Editing a nanobody against a PRD domain-containing protein

The target is a PRD domain-containing protein from Bacillaceae: MIAEEIRKVIENSSDSSTCEKIILEVKELLKQANIQMTDAQWLSLVSHLSGMVYRSTHKKLIDPIDKELFNEVSSDSIKLAEKVCNLFNDLHEDEKYLLSIHFESARLKN

The starting binder is a nanobody of 119 residues: EVQLVESGGGLVQPGGSLRLSCAASGFFFLGANMSWVRQAPGKGLEWVATIRPITGKIDYVDSVKGRFTISRDNAKKSLYLQMNSLRAEDTAVYYCAKLDEDNPNSFSRGQGTLVTVSS

Modelled complex:
């Protein structure tokens, strides 16, 4: 079930090869950080990563975000998100804040 | 602890409008899937609308599409339901809900706010 949904996200990505590589690298980063995700959390993150591949490939920057909303997010979650964003080219610097929500939510569930 | 406090319910005529509010605290609101669910007298719970974190993706039950609008204010940790063109069938206790990621039947909710649509 979940593996099929992940495969569909990869196939529908603007760059399936890059998307799959990033998903595998992020999976390893989560393991190293001892972050466990539910299947729903993982699929949500994978879908977000696919969107980042599209934005990177097409040089489509997100709008700037209100950084004050992220004061409650741990620095560890933001640092991990920054590591993931550094796997991409041509992303808005604020991408790490949006991505950090996935890591923070996973940590708080544990 | 998770706290959800609904308000804004009341008695309204058919065709009228109400705006429900929910004040949330005790959890990471920015990352939460938030919903409105309702329970008509003598009936089971019915899902009404969901707004997801990050993307803000919104889904509605068919019976309220075009009439109800869910929204969230992450800065105020608040969830809203604007209800227009109300019908007798919308009469229910409305609950603000924080959904479990894998099990929608496992959710936190407040005590609810009563909406009565009657002539």
């Amino acid at each position: 079930m979940i593996a099929e949904e992940i495969r569909k996200v990869i196939e529908n990505s603007s760059d399936s090869s890059t998307c799959e590589k990033i998903i595998l690298e992020v999976k390893e980063l989560l393991k190293q950080a001892n972050i466990q995700m539910t299947d729903a959390q993982w699929l949500s993150l994978v879908s977000h990563l696919s969107g980042m591949v599209y934005r990177s490939t097409h040089k489509k920057l997100i709008d700037p975000i209100d950084k004050e909303l992220f004061n409650e997010v741990s620095s560890d979650s933001i640092k991990l998100a920054e590591k993931v964003c550094n796997l991409f080219n041509d992303l808005h610097e604020d991408e790490k804040y949006l991505l950090s929500i996935h890591f923070e939510s996973a940590r708080l569930k544990n | 602890e998770v706290q959800l406090v609904e308000s804004g319910g009341g008695l309204v005529q058919p065709g009228g409008s109400l705006r429900l509010s929910c004040a949330a605290s005790g959890f990471f609101f920015l990352g939460a899937n938030m919903s409105w669910v309702r329970q008509a007298p003598g009936k089971g719970l019915e899902w009404v609308a969901t707004i997801r974190p990050i993307t803000g993706k919104i889904d509605y039950v068919d019976s309220v599409k075009g009439r109800f609008t869910i929204s969230r204010d992450n800065a105020k940790k608040s969830l809203y339901l604007q209800m227009n063109s109300l019908r007798a069938e919308d009469t229910a206790v409305y609950y603000c809900a924080k959904l479990d990621e894998d099990n929608p039947n496992s959710f936190s909710r407040g005590q609810g706010t009563l909406v009565t649509v009657s002539s």

The site is mostly helical. On the target, L69, F70, V73, I101 and L108 offer nonpolar surface, alongside the more polar E72, H102, E104 and S105. The binder meets them with F28 and L30 in CDR1, I54 in CDR2 and two framework residues: N74 rests on target L69, and K77 forms a salt bridge with target E72. In CDR3, binder D102 touches target T38.

Numbering runs sequentially along each chain and follows no antibody scheme. All structures and outcomes here are model predictions, and experiments might show something different. Each trial edits the best design so far, called the parent sequence.

Trial 1 makes P53A and T55S in CDR2, where neither old residue has a steady target contact. With these edits in place, the binder is predicted to outperform the parent sequence, and both carry forward. The new residues make no steady contact either. Replacing a rigid proline and a branched threonine may let the loop settle around binder I54, though the contacts do not show this.

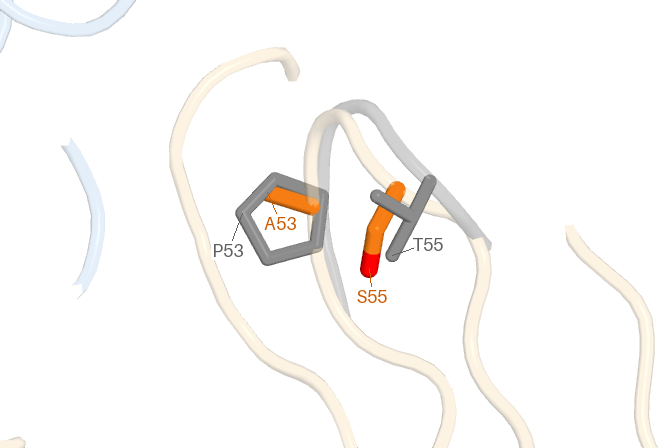
P53A and T55S, with old side chains gray and new ones orange; target residues, blue in close-ups, are too distant to appear here. The close-ups each come from a single predicted structure, whose polar contacts are dashed; the discussion ignores those that don't recur across predictions.

Trial 2 makes I54M and D102R. Binder I54 lies against target I101 and H102, while binder D102 touches target T38 and now forms a salt bridge with K109. Predicted binding after these edits is far worse than that of the parent sequence. No reliable bound arrangement emerges. Arginine would put a positive charge near a lysine, and flexible methionine may fit less snugly than isoleucine.

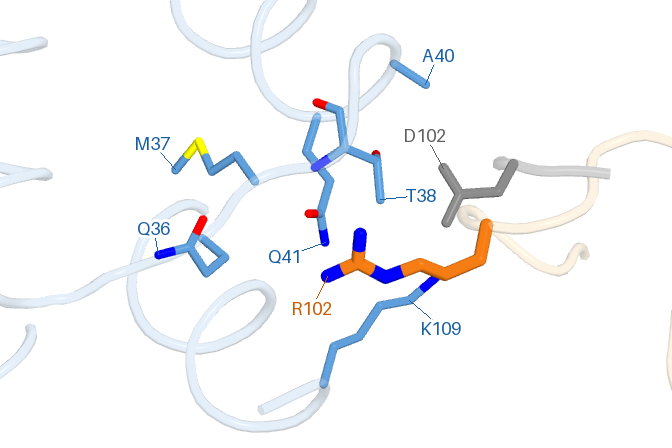
D102R overlaid on the parent pose, with target residues including T38, Q41 and K109.

Trial 3 combines I54T, E101F and D102S. Binder I54 and D102 have the same partners as before, and binder E101 grazes target A40. Given these edits, the variant is expected to fall far short of the parent sequence in binding the target. Its placement is uncertain. Threonine keeps isoleucine's branching but brings a hydroxyl to a largely nonpolar contact, one plausible cost among three changes.

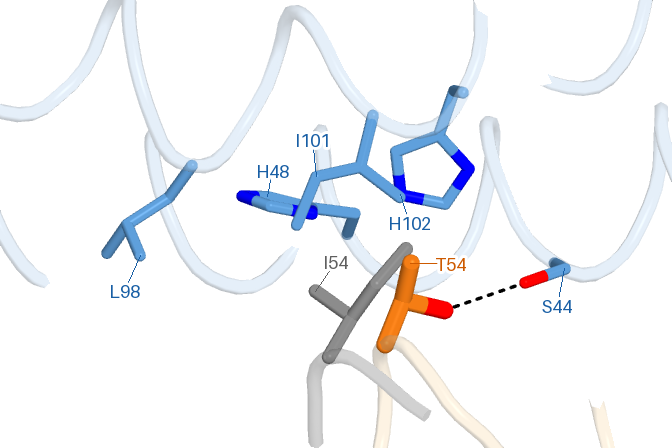
I54T with target S44, H48, L98, I101 and H102.

Trial 4 makes L30G and D100P. Binder L30 sits against target F70 and I101, and binder D100 pairs with the charge of target K109. Carrying these edits, the modelled complex appears far less stable than that of the parent sequence. The binder finds no convincing position. Glycine removes the side chain covering a hydrophobic patch, while proline removes a charge and constrains CDR3. Either could be responsible.

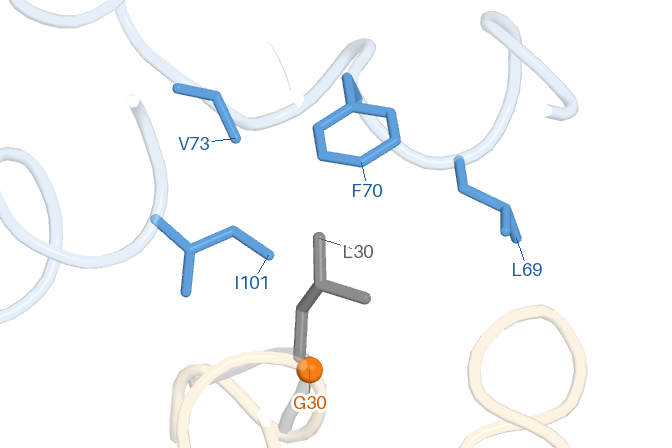
L30G overlaid on the parent pose, with target L69, F70, V73 and I101.

Trial 5 introduces F28W, I54Y and D102Y. Binder F28 nestles among target E72, V73, I101, E104, S105 and L108. Binder I54 meets target I101 and H102, and binder D102 meets T38 and K109. With these edits in place, the binder is predicted to underperform the parent sequence by a wide margin. There is no dependable pose to inspect, but the larger rings may crowd surfaces that the old residues already fill.

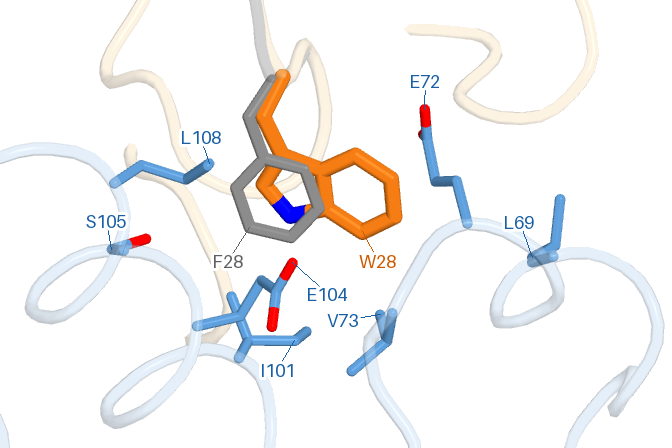
F28W overlaid on the parent pose, with target residues including V73, I101 and L108.

Trial 6 pairs I54L with D100K, changing the residues that meet target I101 and H102, and target K109, respectively. Computed binding after these edits is far worse than that of the parent sequence. Binder L54 keeps isoleucine's partners, but K100 trades the salt bridge for contact with target N110, and binder F28 loses touch with target S105. Charge reversal near K109 is a likely cost, although leucine's different shape may also shift the fit.

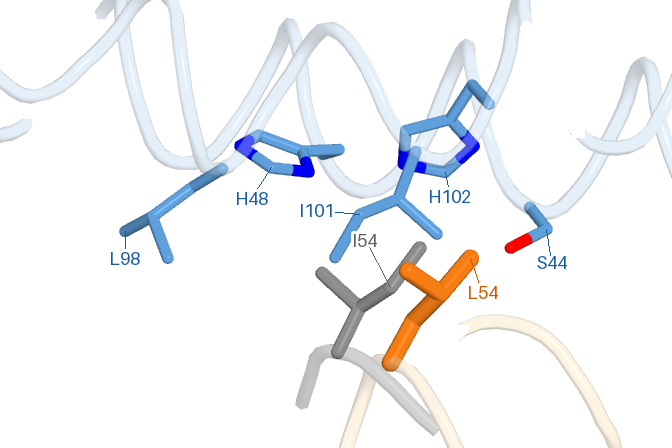
I54L with target S44, H48, L98, I101 and H102.

Trial 7 makes F28H and R52Y. Binder F28 occupies its niche by target V73, I101 and L108, whereas R52 has no lasting target contact. Given these edits, the variant is expected to bind far more weakly than the parent sequence. It cannot be placed with confidence. Histidine is smaller and more polar than phenylalanine, so a ring alone may not satisfy this niche, but R52Y could contribute too.

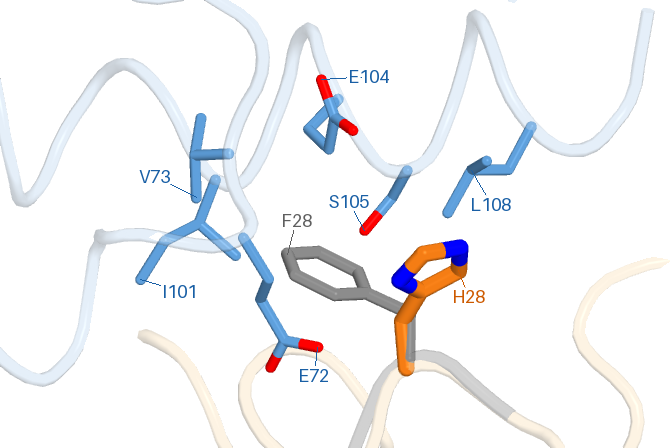
F28H overlaid on the parent pose, with target residues including V73, I101 and E104.

Trial 8 makes F28M and I54T, replacing two binder residues that both lean on target I101 and its neighbours. Carrying these edits, the predicted complex appears much less stable than that of the parent sequence. Its geometry is unresolved. Methionine is hydrophobic but lacks a flat face for packing. Since I54T also features in trial 3, methionine cannot take the blame alone.

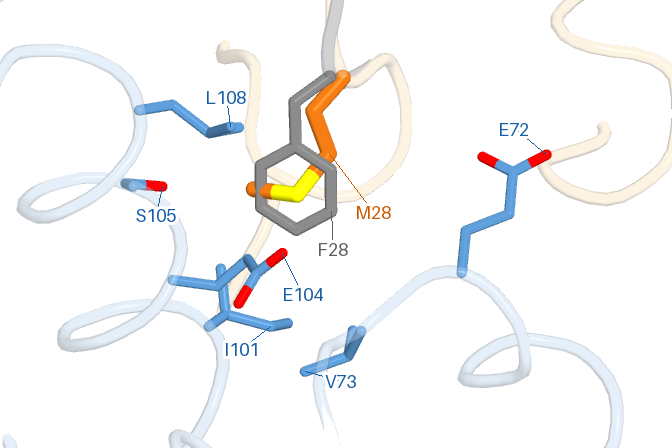
F28M with target E72, V73, I101, E104, S105 and L108.

Trial 9 combines F28P, L30A and E101N. Between them, binder F28 and L30 cover target F70, V73, I101 and L108, while binder E101 only brushes target A40. With these edits in place, the binder is predicted to perform far below the parent sequence. No clear binding mode remains. Shrinking both CDR1 side chains probably removes much of the buried nonpolar surface, and proline may distort the loop.

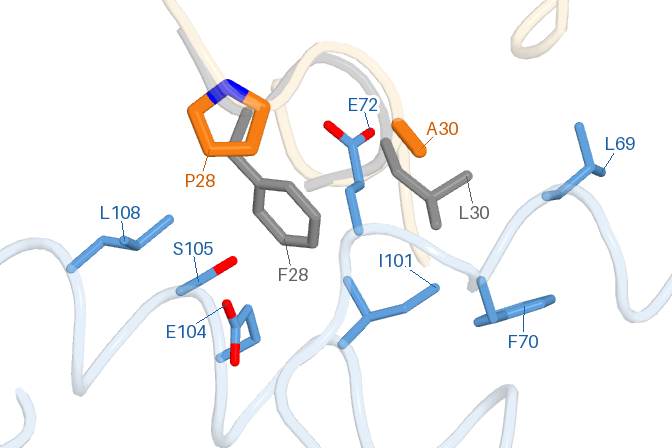
F28P and L30A overlaid on the parent pose, with target residues including F70, I101 and L108.

Trial 10 makes N33H, E101Q and S106K. Of the old residues, only E101 reaches the target, lightly, at A40. Modelled binding after these edits is worse than that of the parent sequence. Binder Q101 gains a hydrogen bond to target Q41, but the salt bridge from binder D100 to target K109 disappears. A more positive CDR3 may suit that lysine less well, and a new hydrogen bond need not mean a net gain.

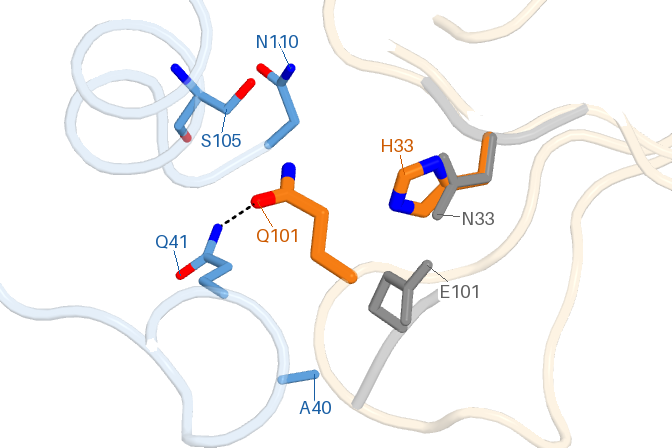
E101Q and N33H with target A40, Q41, S105 and N110.

Trial 11 makes K57I and I58T in CDR2 and N103D in CDR3. None of the old residues holds a target contact. Given these edits, the variant is expected to surpass the parent sequence in binding the target, and all three carry forward. The replacements hold no contacts either, leaving the gain unexplained. Loop shape or the binder's more negative charge might play a part.

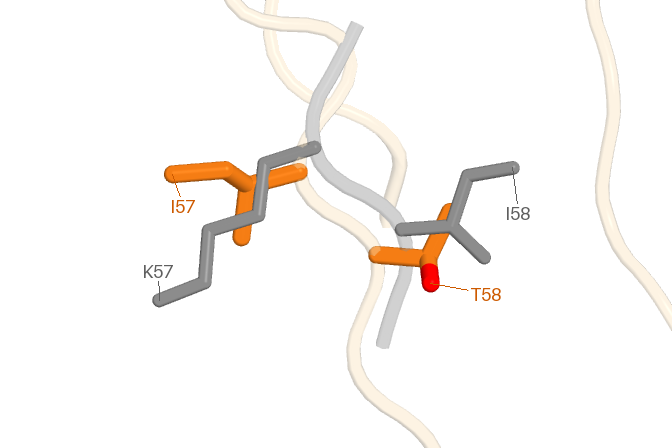
K57I and I58T, with no target residue near enough to draw.

Trial 12 pairs F28T with D102S. Binder F28 still sits among target V73, I101, L108 and their neighbours, and binder D102 retains its salt bridge with target K109. Carrying these edits, the computed complex appears far less stable than that of the parent sequence. No trustworthy pose results. Threonine is probably too small and polar to stand in for the phenyl ring, and serine gives up the charge pair.

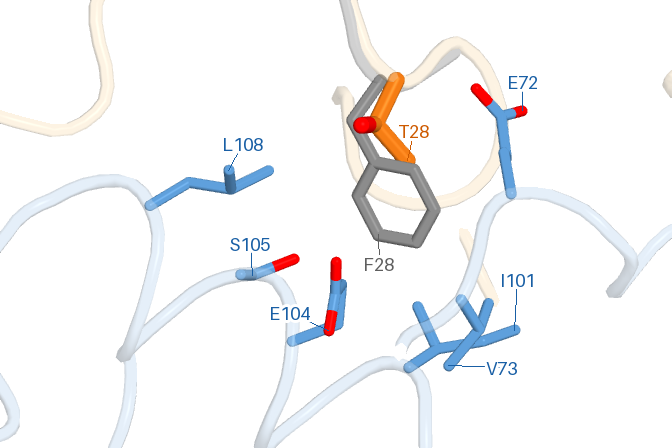
F28T overlaid on the parent pose, with target residues including V73, I101 and L108.

Trial 13 combines I54V, D100L and D102F. Binder I54 touches target I101 and H102. Binder D100 now only skims target K109, while D102 forms the salt bridge. With these edits in place, the binder is predicted to underperform the parent sequence. V54 keeps target I101 but loses H102, L100 has no steady partner, and F102 rests on target K109 and N110. Valine may be a little too short, and the new ring may not repay the loss of two acidic groups.

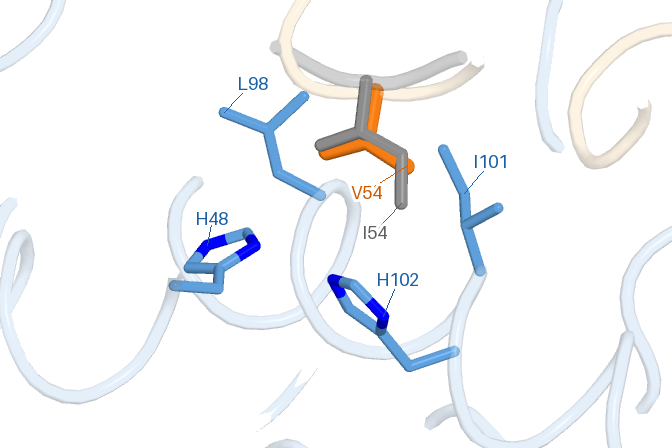
I54V with target H48, L98, I101 and H102.

Trial 14 makes L99P and E101L in CDR3. Binder L99 has no steady target contact, and E101 lightly touches target A40 and Q41. Predicted binding after these edits is better than that of the parent sequence, so both carry forward. P99 just reaches target N110, and L101 has no steady partner.

The larger changes lie elsewhere. Binder F28 now rests against target N110 and makes a backbone hydrogen bond to it, and binder K98 hydrogen bonds to the N110 backbone. Meanwhile, the salt bridge from binder D102 to target K109 is lost. The two edits may reshape CDR3 to accommodate the end of the target chain, apparently a worthwhile trade.

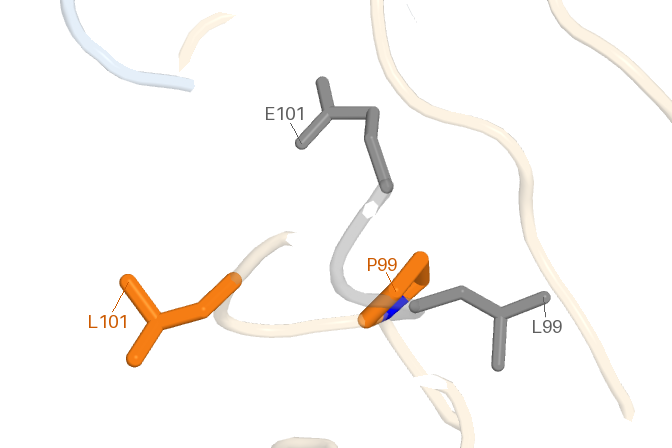
E101L and L99P, with the old binder overlaid on the new pose and no target residue near enough to draw.

Trial 15 makes F28A and L30I. Binder F28 now touches target N110 as well as its original niche, and L30 lies against target F70 and I101. Given these edits, the variant is expected to fall far short of the parent sequence in binding. Its position on the target is uncertain. Losing the ring seems the likelier cause, although isoleucine branches closer to the backbone than leucine and may also fit poorly.

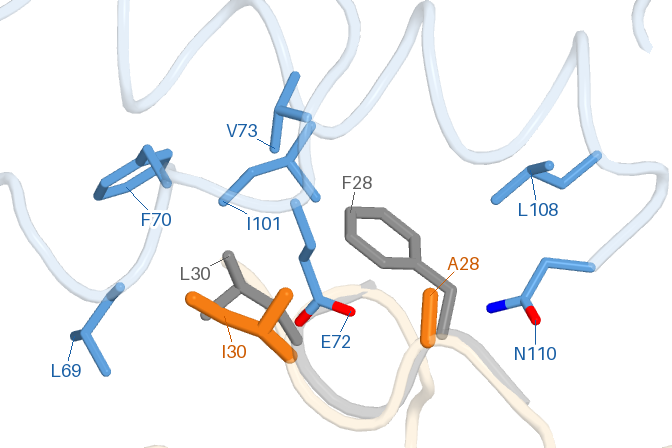
F28A and L30I overlaid on the parent pose, with target residues including F70, I101 and N110.

Trial 16 pairs R52N with P99I. Binder R52 has no steady target partner, and P99 grazes target N110. Carrying these edits, the modelled complex appears far less stable than that of the parent sequence. Neither new residue holds a contact, and binder F28 and K98 lose their links to target N110. This supports the idea that proline shapes the loop for those links, though an indirect role for R52 remains possible.

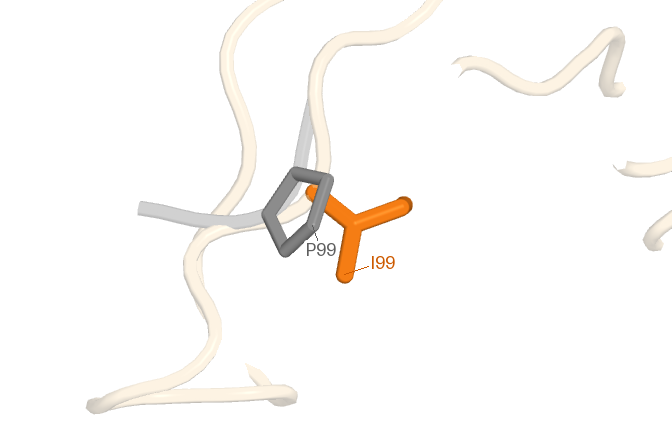
P99I, with no target residue near enough to draw.

Trial 17 makes F27V and F28P. Binder F27 brushes target N110, while F28 fills its niche and hydrogen bonds to N110 through the backbone. With these edits in place, the binder is predicted to underperform the parent sequence severely. No reliable complex emerges. Proline has neither an aromatic ring nor a backbone NH, so it could disrupt both packing and hydrogen bonding, and F27V may further unsettle CDR1.

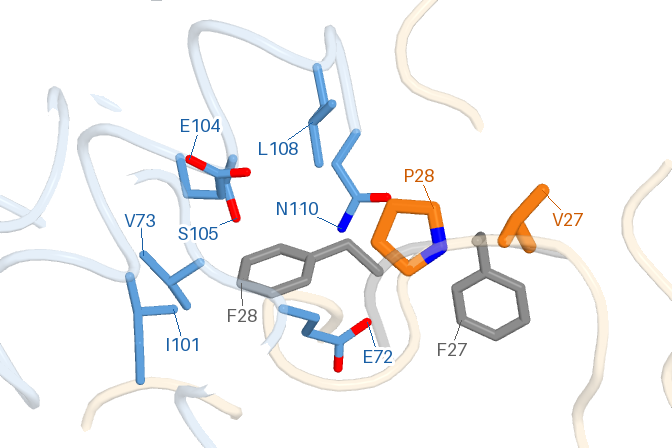
F28P and F27V overlaid on the parent pose, with target residues including V73, L108 and N110.

Trial 18 makes I54S and K98S. Binder I54 leans on target I101 and H102, and K98 hydrogen bonds to the backbone of target N110. Computed binding after these edits is far worse than that of the parent sequence. The bound arrangement is unclear. Serine is probably too small and polar for the first role and too short for the second, but the effects cannot be separated.

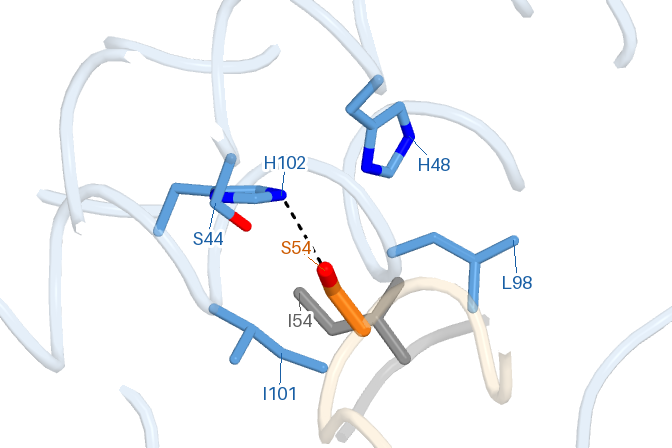
I54S with target S44, H48, L98, I101 and H102.

The best design overall comes from trial 14 and carries P53A, T55S, K57I, I58T, L99P, E101L and N103D. It is predicted to bind far better than the starting nanobody, and its interface is modelled with confidence.

Its sequence is: EVQLVESGGGLVQPGGSLRLSCAASGFFFLGANMSWVRQAPGKGLEWVATIRAISGITDYVDSVKGRFTISRDNAKKSLYLQMNSLRAEDTAVYYCAKPDLDDPNSFSRGQGTLVTVSS

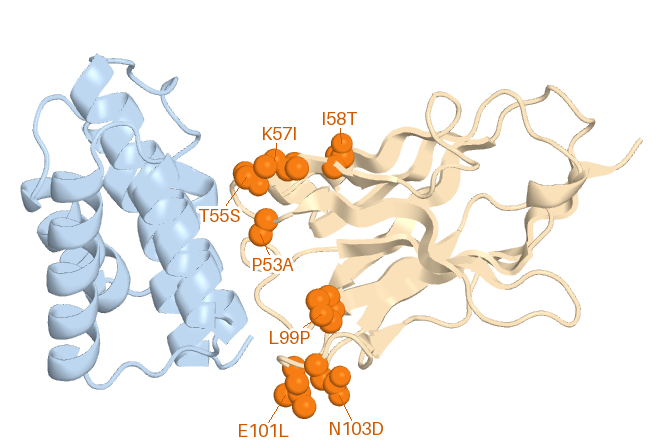
The whole final complex, with the target pale blue, the binder pale orange and side chains that differ from the start as orange spheres.

Against this target, the predictions favor a hydrophobic cluster around target I101: phenylalanine at binder position 28, leucine at 30 and isoleucine at 54. Around it, binder N74 rests on target L69 and K77 pairs with target E72, though neither is tested by an edit. Binder K98 reaches the backbone of target N110, apparently helped by proline at 99. The predicted gains all come from editing loop residues with little or no direct target contact.

The predictions disfavor variants that shrink, enlarge or add polarity to the hydrophobic cluster, and those that put positive charge at binder positions 100 or 102, near target K109, although a salt bridge to that lysine is dispensable. Because every trial changes several residues, these preferences are inferred from combinations. Together they favor keeping F28, L30 and I54 intact and adjusting the loops around them.